# Mutating a minibinder against a cystatin-like protein

Our target is a cystatin-like protein from Elasmobranchii.

Here is its sequence: MAIDWQCRCAFIHIVFISVSTINQGLGSKSIHPHDKEVQNSLDFAVESFNTFSKDDHLFKVTRVVSARVEDLGGLLYILDAKLGRTQCRKGADENLTSCSSTEVAGLAKKFLCHFEVLSTFWRDEKYILQSNCKPLSRQE

And here is our starting binder: SEEEAERTYQELDRLFKEAVRTIGDPEAHERVLDAMARIFATVDIPAMPPEIAAKVGNLHNVHQLLMRKHAAAQQ

The two are predicted to dock like this:
Amino acid sequence: MAIDWQCRCAFIHIVFISVSTINQGLGSKSIHPHDKEVQNSLDFAVESFNTFSKDDHLFKVTRVVSARVEDLGGLLYILDAKLGRTQCRKGADENLTSCSSTEVAGLAKKFLCHFEVLSTFWRDEKYILQSNCKPLSRQE
Amino acid sequence: SEEEAERTYQELDRLFKEAVRTIGDPEAHERVLDAMARIFATVDIPAMPPEIAAKVGNLHNVHQLLMRKHAAAQQ
């Protein structure tokens, strides 16, 4: 019995979050979005996003939707974040934190991104294990 | 021996980096994950020197994660 969607339907609403996500890393824990390594992992993921983006402007995190961590002997950061197109161009040697997002309809672009970033403790290196972004409309 | 365990760790570490590089190429990724699985099938991690056992154990955990993600992507 115990099918995931039945578990979601059968319980008092308070337990939604812990039961409602299928195939999220079992054993992951919520972590504060302002945690230093969460921010470092987001910076790494966004730098990668900007490197491979064909857009001529930089994107930055406008909202951290969810941050979780799983201990595998290295740390896996599981991050859901909204990215917004900034007014700063690639290659302009700009500090991304000082770049503002644009709200002009023809220039504004937003993504909802799921990043998984592994930090290996014996190398002090990060690896992108997943980077999936979907476009958002103005209301998302 | 310690030298043999170190060689095993170095090969697994090399394959791990290749596994990450091949995430976007399912055929290559699967071949690398299978190569790692074959090595893990031949080792007795608890019997390795402690420092090497810890590193190989961490790579085993990451390999299990990558196997799950690969299997999910094939569905």
């Amino acid at each position: 019995m115990a099918i995931d969607w039945q578990c979601r339907c059968a319980f008092i609403h308070i337990v939604f979050i812990s039961v409602s996500t299928i195939n999220q890393g079992l054993g992951s824990k919520s972590i504060h979005p302002h945690d230093k390594e969460v921010q470092n992992s987001l910076d790494f993921a966004v730098e990668s996003f900007n490197t491979f983006s064909k857009d001529d402007h930089l994107f930055k995190v406008t909202r951290v939707v969810s941050a979780r961590v799983e201990d595998l002997g290295g740390l896996l950061y599981i991050l859901d974040a909204k990215l917004g197109r900034t007014q700063c161009r690639k290659g302009a040697d700009e500090n991304l934190t000082s770049c503002s997002s644009t709200e002009v309809a023809g220039l504004a672009k937003k993504f909802l991104c799921h990043f998984e970033v592994l930090s290996t403790f014996w190398r002090d290196e990060k690896y992108i294990l997943q980077s999936n972004c979907k476009p958002l409309s103005r209301q998302e | 021996s310690e030298e043999e365990a170190e060689r095993t760790y170095q090969e697994l570490d090399r394959l791990f980096k290749e596994a990450v590089r091949t995430i976007g190429d399912p055929e290559a990724h699967e071949r690398v994950l299978d190569a790692m699985a074959r090595i893990f099938a031949t080792v007795d991690i608890p019997a390795m020197p402690p420092e090497i056992a810890a590193k190989v154990g961490n790579l085993h955990n990451v390999h299990q994660l990558l196997m799950r993600k690969h299997a999910a992507a094939q569905q």

Every structure and outcome we discuss is computed from a predicted interface; none is measured.

## Round 1: Ala54Ser + Asn61Trp

With Ala54Ser + Asn61Trp, the binder may well bind less avidly than the starting design, our incumbent. Both mutations sit on helix 3, where position 54 has no steady target contact before or after. Tryptophan still touches target Leu72 but loses Asn61's hydrogen bond to its backbone, and binder Lys55 and Leu59 let go of target Trp122. We keep the incumbent.

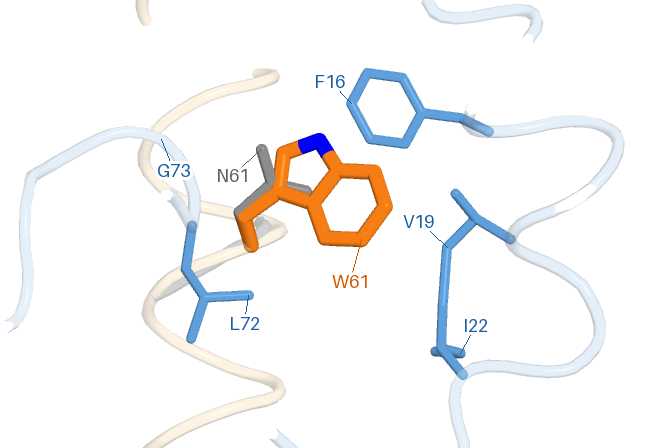
Asn61Trp, with the old side chain gray, the new one orange, and target residues including Leu72 and Gly73 blue. The close-ups each come from a single predicted structure, whose polar contacts are dashed; the text counts only contacts that most of the models share.

## Round 2: Ala54Leu + Val56Phe

Ala54Leu + Val56Phe is predicted to be unfavorable for binding. Neither helix 3 position steadily touches the target, before or after, so the effect is presumably indirect. The pose shifts, and target Trp122 gains a hydrogen bond with binder Tyr9 while losing binder Leu59.

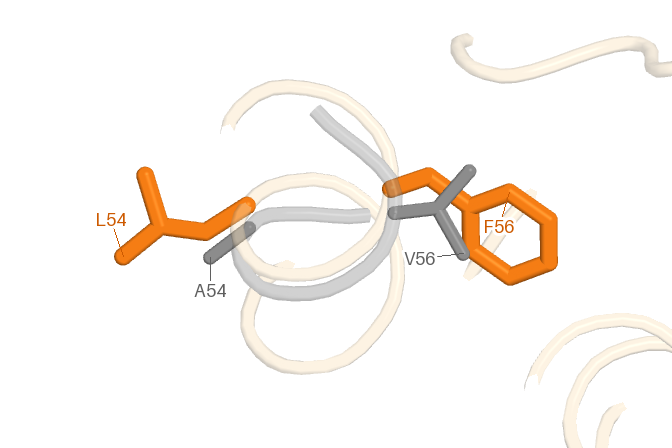
Ala54Leu + Val56Phe, with no target residue near enough to draw.

## Round 3: Met67Leu + Lys69Leu

The Met67Leu + Lys69Leu form is expected to grip far less tightly. On the incumbent's helix 3, Met67 has no steady partner, but Lys69 makes a salt bridge to target Glu116 and a hydrogen bond to target Gln130. Leucine can do neither. That is a plausible cause, though the variant gives us no reliable pose to inspect.

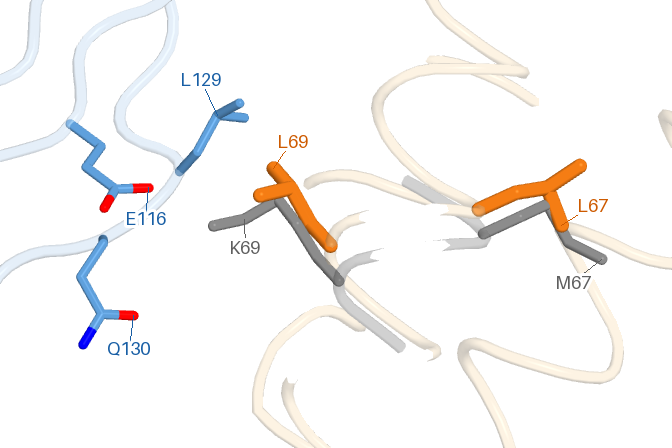
Met67Leu + Lys69Leu, with target Glu116, Leu129 and Gln130.

## Round 4: Asp13Glu + Lys69Leu

We score Asp13Glu + Lys69Leu, and the computed verdict is strongly detrimental. On helix 1, glutamate preserves Asp13's salt bridge to target Arg123. Leu69, however, only grazes the lysine's former partners, and binder Lys55 leaves target Trp122. Suspicion again falls on removing Lys69.

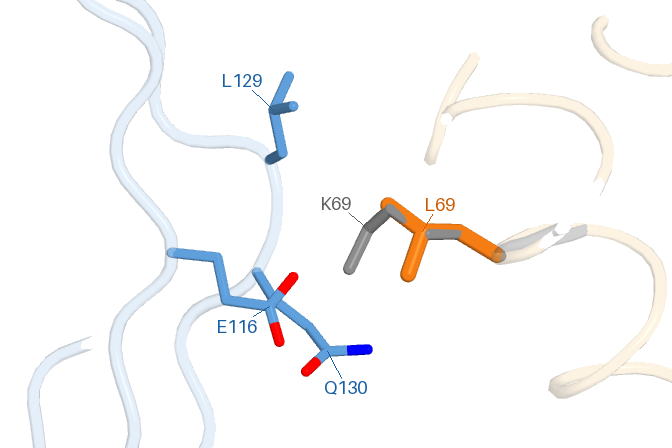
Lys69Leu beside target Glu116, Leu129 and Gln130.

## Round 5: Tyr9Trp + Phe16Gln

With Tyr9Trp + Phe16Gln, we predict far less avid binding. On helix 1, either ring at position 9 merely brushes target Trp122. Phe16 lies against Leu118 and Tyr127 on the target's strands; glutamine trades this for a hydrogen bond to target Arg123, and the pose moves. A polar side chain probably covers that hydrophobic patch poorly.

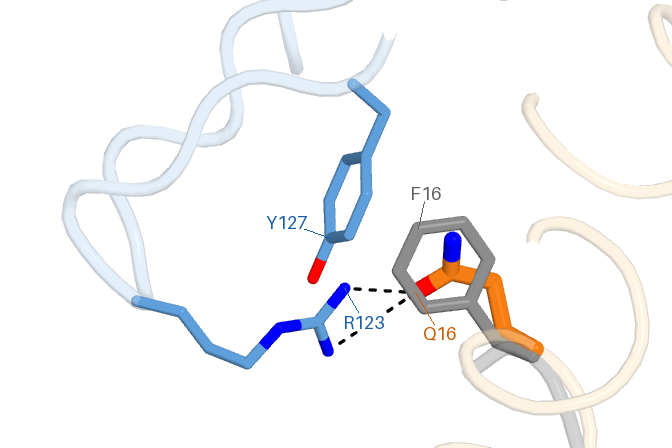
Phe16Gln with target Arg123 and Tyr127.

## Round 6: Tyr9Lys + Ala54Ile

Tyr9Lys + Ala54Ile is modelled as highly unfavorable for binding. Tyr9 only skims target Trp122 and Arg123, and Ala54 has no steady contact, yet the variant cannot be placed with confidence. Lysine might repel that arginine, but the contacts do not explain so large a loss.

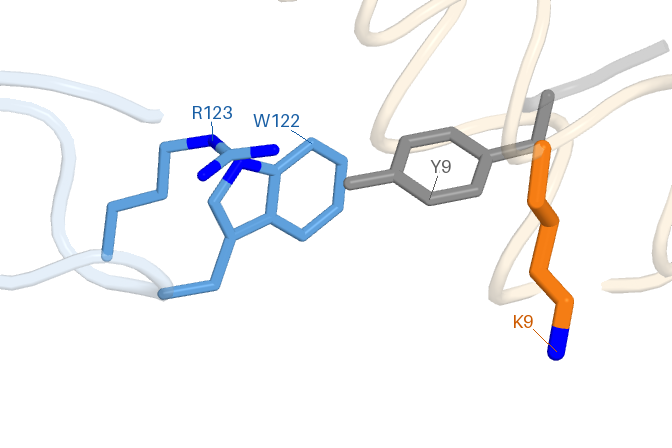
Tyr9Lys laid onto the incumbent's pose, near target Trp122 and Arg123.

## Round 7: Asp13Tyr + Phe16Trp

The Asp13Tyr + Phe16Trp form is predicted to hold the target far more loosely. No trustworthy pose emerges, so we reason from the incumbent. Tyrosine lacks the charge that pairs Asp13 with target Arg123, and tryptophan may be too bulky for Phe16's place against target Leu118 and Tyr127.

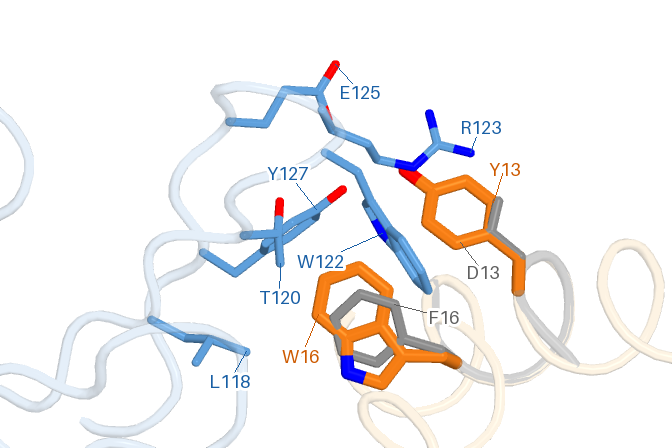
Asp13Tyr + Phe16Trp laid onto the incumbent's pose, with target Leu118, Trp122, Arg123 and Tyr127.

## Round 8: Ala54Leu + Val62Ala

For Ala54Leu + Val62Ala, the computed verdict is severely detrimental. Val62, on helix 3, rests on target Leu118, and alanine may be too short to reach. But we have no dependable pose, and Ala54Leu has appeared in a losing pair before, so we cannot divide the blame.

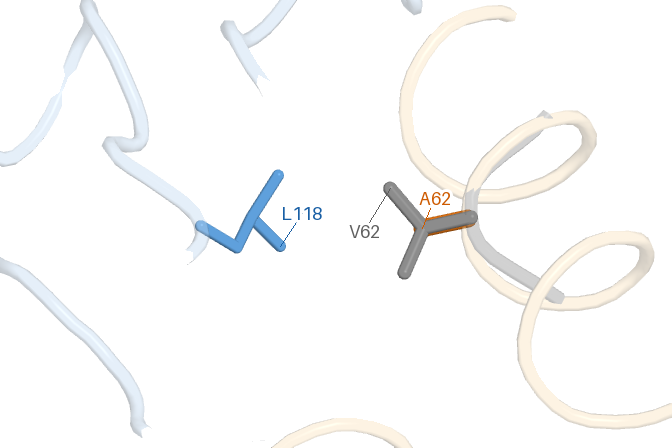
Val62Ala laid onto the incumbent's pose, beside target Leu118.

## Round 9: Asp13Glu + Lys69Tyr

With Asp13Glu + Lys69Tyr, the binder is expected to bind much less avidly. Glu13 again pairs with target Arg123. Tyr69 hydrogen-bonds to target Glu116 and leans on target Leu129, but the lysine's salt bridge is gone, as is binder Asn61's bond to the target backbone. A neutral donor seems a poor substitute for the charge.

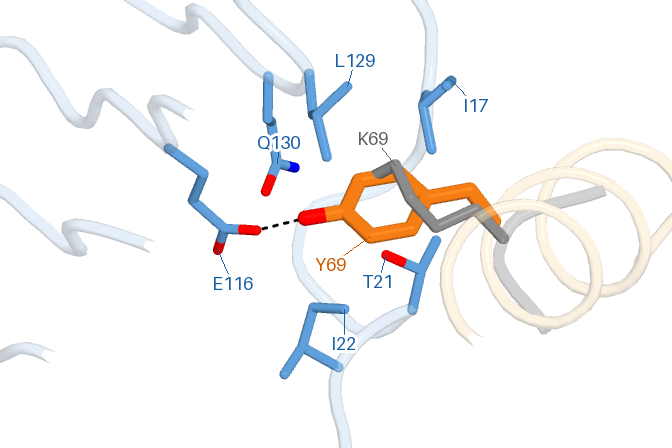
Lys69Tyr among target residues including Glu116, Leu129 and Gln130.

## Round 10: Val20Lys + Lys55Asp

Val20Lys + Lys55Asp is very unfavorable for predicted binding. In the incumbent, Val20 on helix 1 meets target Tyr127, and Lys55 on helix 3 lies against target Trp122. The variant's pose is uncertain, but adding a charge beside one ring and a short acid beside the other could spoil both contacts.

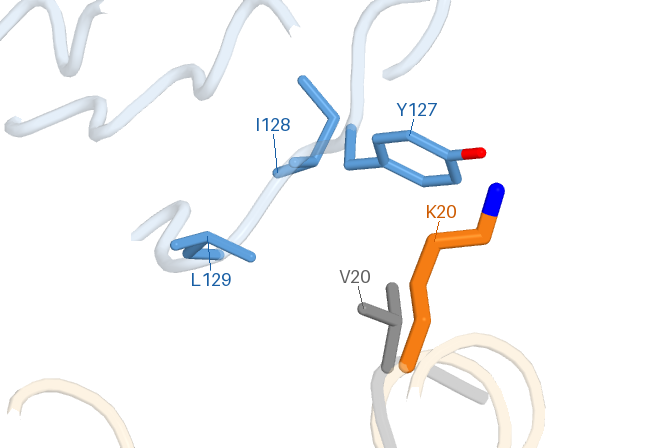
Val20Lys laid onto the incumbent's pose, with target Tyr127, Ile128 and Leu129.

## Round 11: Phe16Ile + Lys17Gln

The Phe16Ile + Lys17Gln form has a far weaker modelled grip. Lys17 puts a positive charge near target Arg123, and glutamine replaces that with a hydrogen bond. But Ile16 finds no steady contact, the pose shifts, and binder Lys55 and Leu65 lose target Trp122 and Leu76, respectively. Being hydrophobic is apparently not enough at position 16.

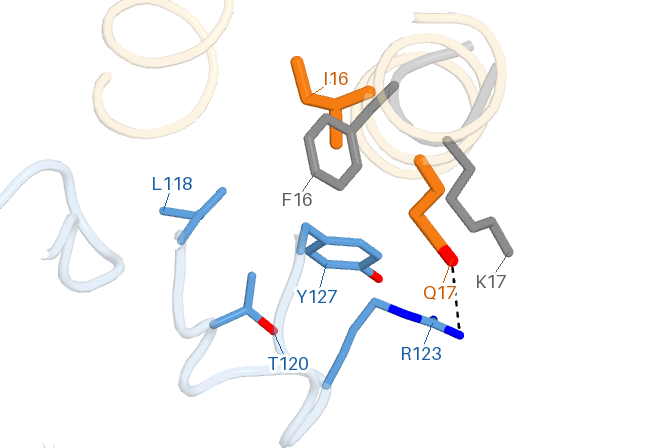
Phe16Ile + Lys17Gln with target Leu118, Thr120, Arg123 and Tyr127.

## Round 12: Ala54Lys + Leu59Ile

We score Ala54Lys + Leu59Ile, and the computed verdict is strongly beneficial. Lys54 has no steady partner, and Ile59 touches target Trp122 as leucine did. The gains lie elsewhere: binder Asp13 now hydrogen-bonds to that tryptophan, and binder Phe16 and Val62 close against it, although binder Asn61 loses its bond to the target backbone.

Isoleucine's branching may help the ring settle in, but we cannot credit either mutation alone. Both go forward in our new incumbent.

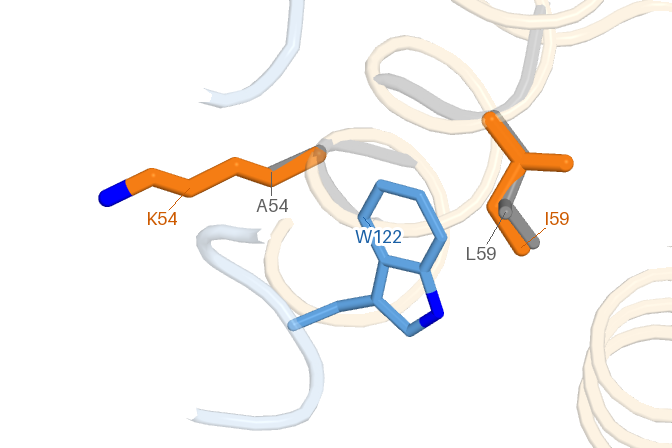
Ala54Lys + Leu59Ile with target Trp122.

## Round 13: Phe16Leu + Asn61Ser

With Phe16Leu + Asn61Ser, we expect far less avid binding than with the new incumbent. Ser61 touches target Leu72, which Asn61 now only grazes. But where Phe16 spans target Leu118, Thr120, Trp122 and Tyr127, leucine retains only the tryptophan, and binder Val62 loses that ring. Phenylalanine's broad, flat shape again seems to matter.

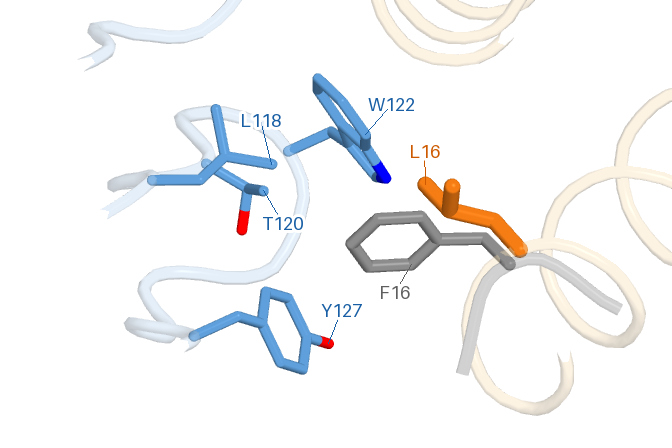
Phe16Leu with target Leu118, Thr120, Trp122 and Tyr127.

## Round 14: Lys17Val + Asn58Ala

Lys17Val + Asn58Ala is predicted to be favorable for binding. Valine stays against target Arg123 without the like charge, while Ala58 on helix 3 keeps asparagine's contacts with target Gly73, Phe121 and Trp122. Binder Lys54 and Lys55 now reach target Phe121, and binder Phe16 reaches target Arg123, though binder Val62 and Leu65 slip from target Trp122 and Leu72.

Less repulsion and a closer fit to the target's loops could each contribute. This becomes the incumbent.

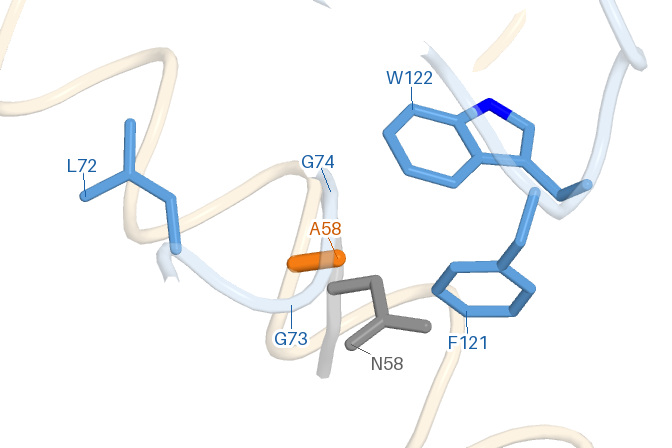
Asn58Ala among target Leu72, Gly73, Gly74, Phe121 and Trp122.

## Round 15: Val20Ala + Leu65Arg

The Val20Ala + Leu65Arg form is predicted to grip about as tightly as the incumbent. Ala20 keeps target Tyr127 but loses target Leu129. On helix 3, the loosely engaged Leu65 becomes an arginine that forms salt bridges with target Glu70 and Glu116 and lies along target Leu72 and Leu76. Gains and losses may cancel, and the incumbent stays.

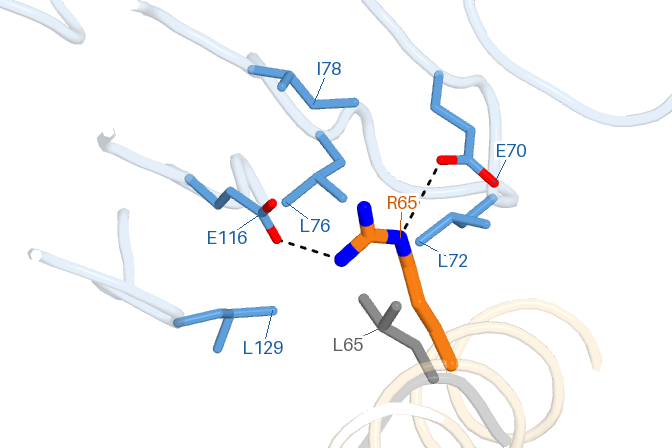
Leu65Arg among target residues including Glu70, Leu72, Leu76 and Glu116.

## Round 16: Ala58Tyr + Lys69Arg

For Ala58Tyr + Lys69Arg, the modelled verdict is detrimental. Tyr58 makes broad contact and hydrogen-bonds to the backbone of target Leu75 and Ser119. Meanwhile, binder Asp13 and Phe16 lose their hold on target Trp122, and Arg69 keeps target Glu116 but drops target Gln130. The new contacts perhaps come at the expense of more valuable ones.

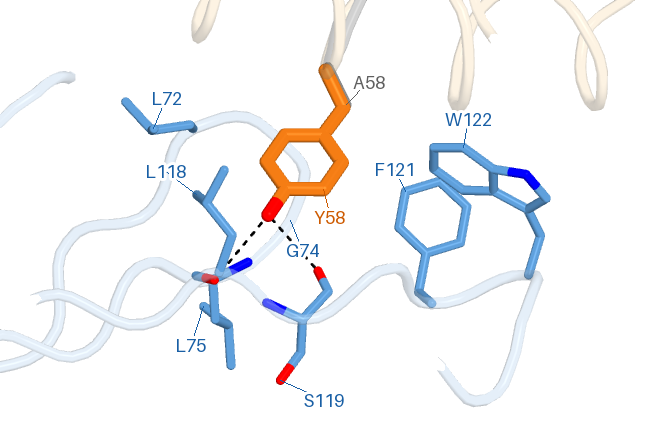
Ala58Tyr among target residues including Leu75, Ser119, Phe121 and Trp122.

## Round 17: Val20Gly + Lys54Trp

With Val20Gly + Lys54Trp, predicted binding is far less avid. Trp54 keeps target Phe121 and adds target Trp122, but the pose changes and binder Lys55 and Ala58 lose that phenylalanine. Gly20 gives up valine's contacts with target Tyr127 and Leu129, and may also loosen helix 1. Either mutation could be responsible.

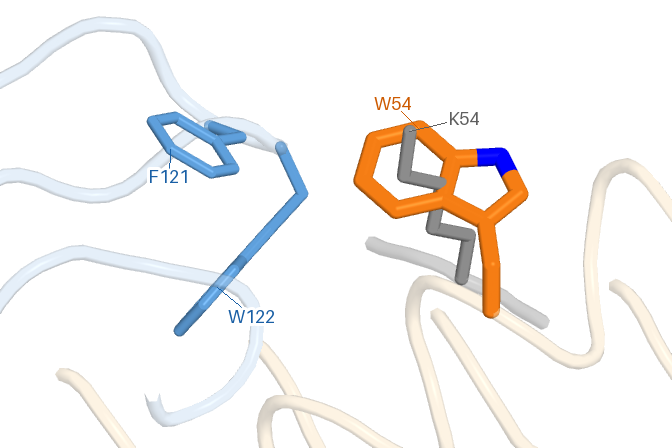
Lys54Trp beside target Phe121 and Trp122.

## Round 18: Asp13Asn + Leu65Ala

Asp13Asn + Leu65Ala is computed to be roughly neutral for binding. Asn13 gives up the salt bridge but hydrogen-bonds to target Trp122 and Arg123, which may suffice. Leu65 is only lightly engaged, so trimming it plausibly costs little, and binder Val62 picks up target Leu72. We keep the incumbent.

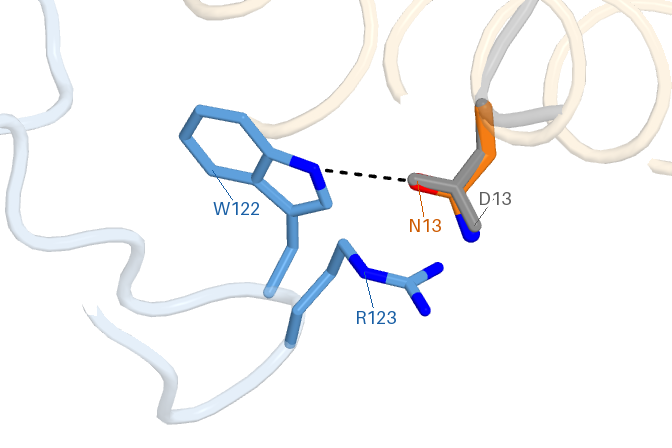
Asp13Asn beside target Trp122 and Arg123.

## The best design and what the target wants

Our best design comes from round 14. It carries Lys17Val + Ala54Lys + Asn58Ala + Leu59Ile, has a confidently modelled interface, and is predicted to bind far better than the start.

Here is its sequence: SEEEAERTYQELDRLFVEAVRTIGDPEAHERVLDAMARIFATVDIPAMPPEIAKKVGAIHNVHQLLMRKHAAAQQ

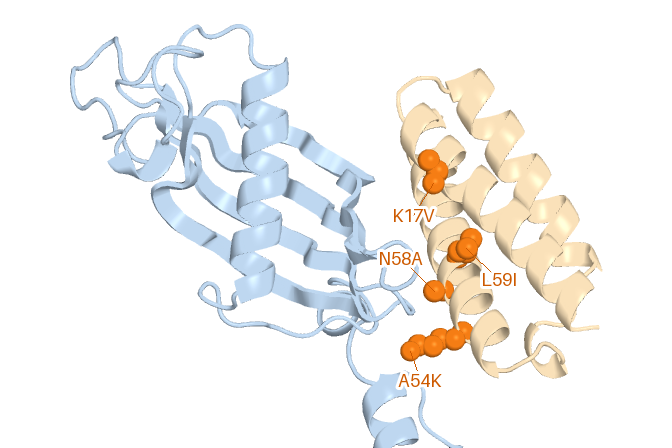
The whole final complex, with the target pale blue, the binder pale orange, and side chains that differ from the start as orange spheres.

So what do the predictions favor? Our mutations all come in pairs, so lessons about single positions are inferences.

Over the target's strands, they favor hydrophobic cover: binder Phe16, Val20, Ile23 and Val62 across target Leu118, Tyr127 and Leu129. Every pair that replaces Phe16 fares far worse. Nearby, they favor binder Lys69 facing target Glu116 and Gln130, an arrangement even arginine does not reproduce.

At the target loop bearing Phe121, Trp122 and Arg123, they favor a close fit. The binder offers a small Ala58, a branched Ile59, the ring of Tyr9, the long chains of Lys54 and Lys55, an uncharged Val17, and a hydrogen-bonding aspartate or asparagine at 13. At the neighboring loop, binder Asn61 bonds to the backbone of target Leu72 in the final model. Binder position 65 appears tolerant of both arginine and alanine.

Finally, the predictions argue against glycine or lysine at binder position 20, larger hydrophobic residues at 54, and bulky additions that win new contacts while disturbing the fit around target Trp122.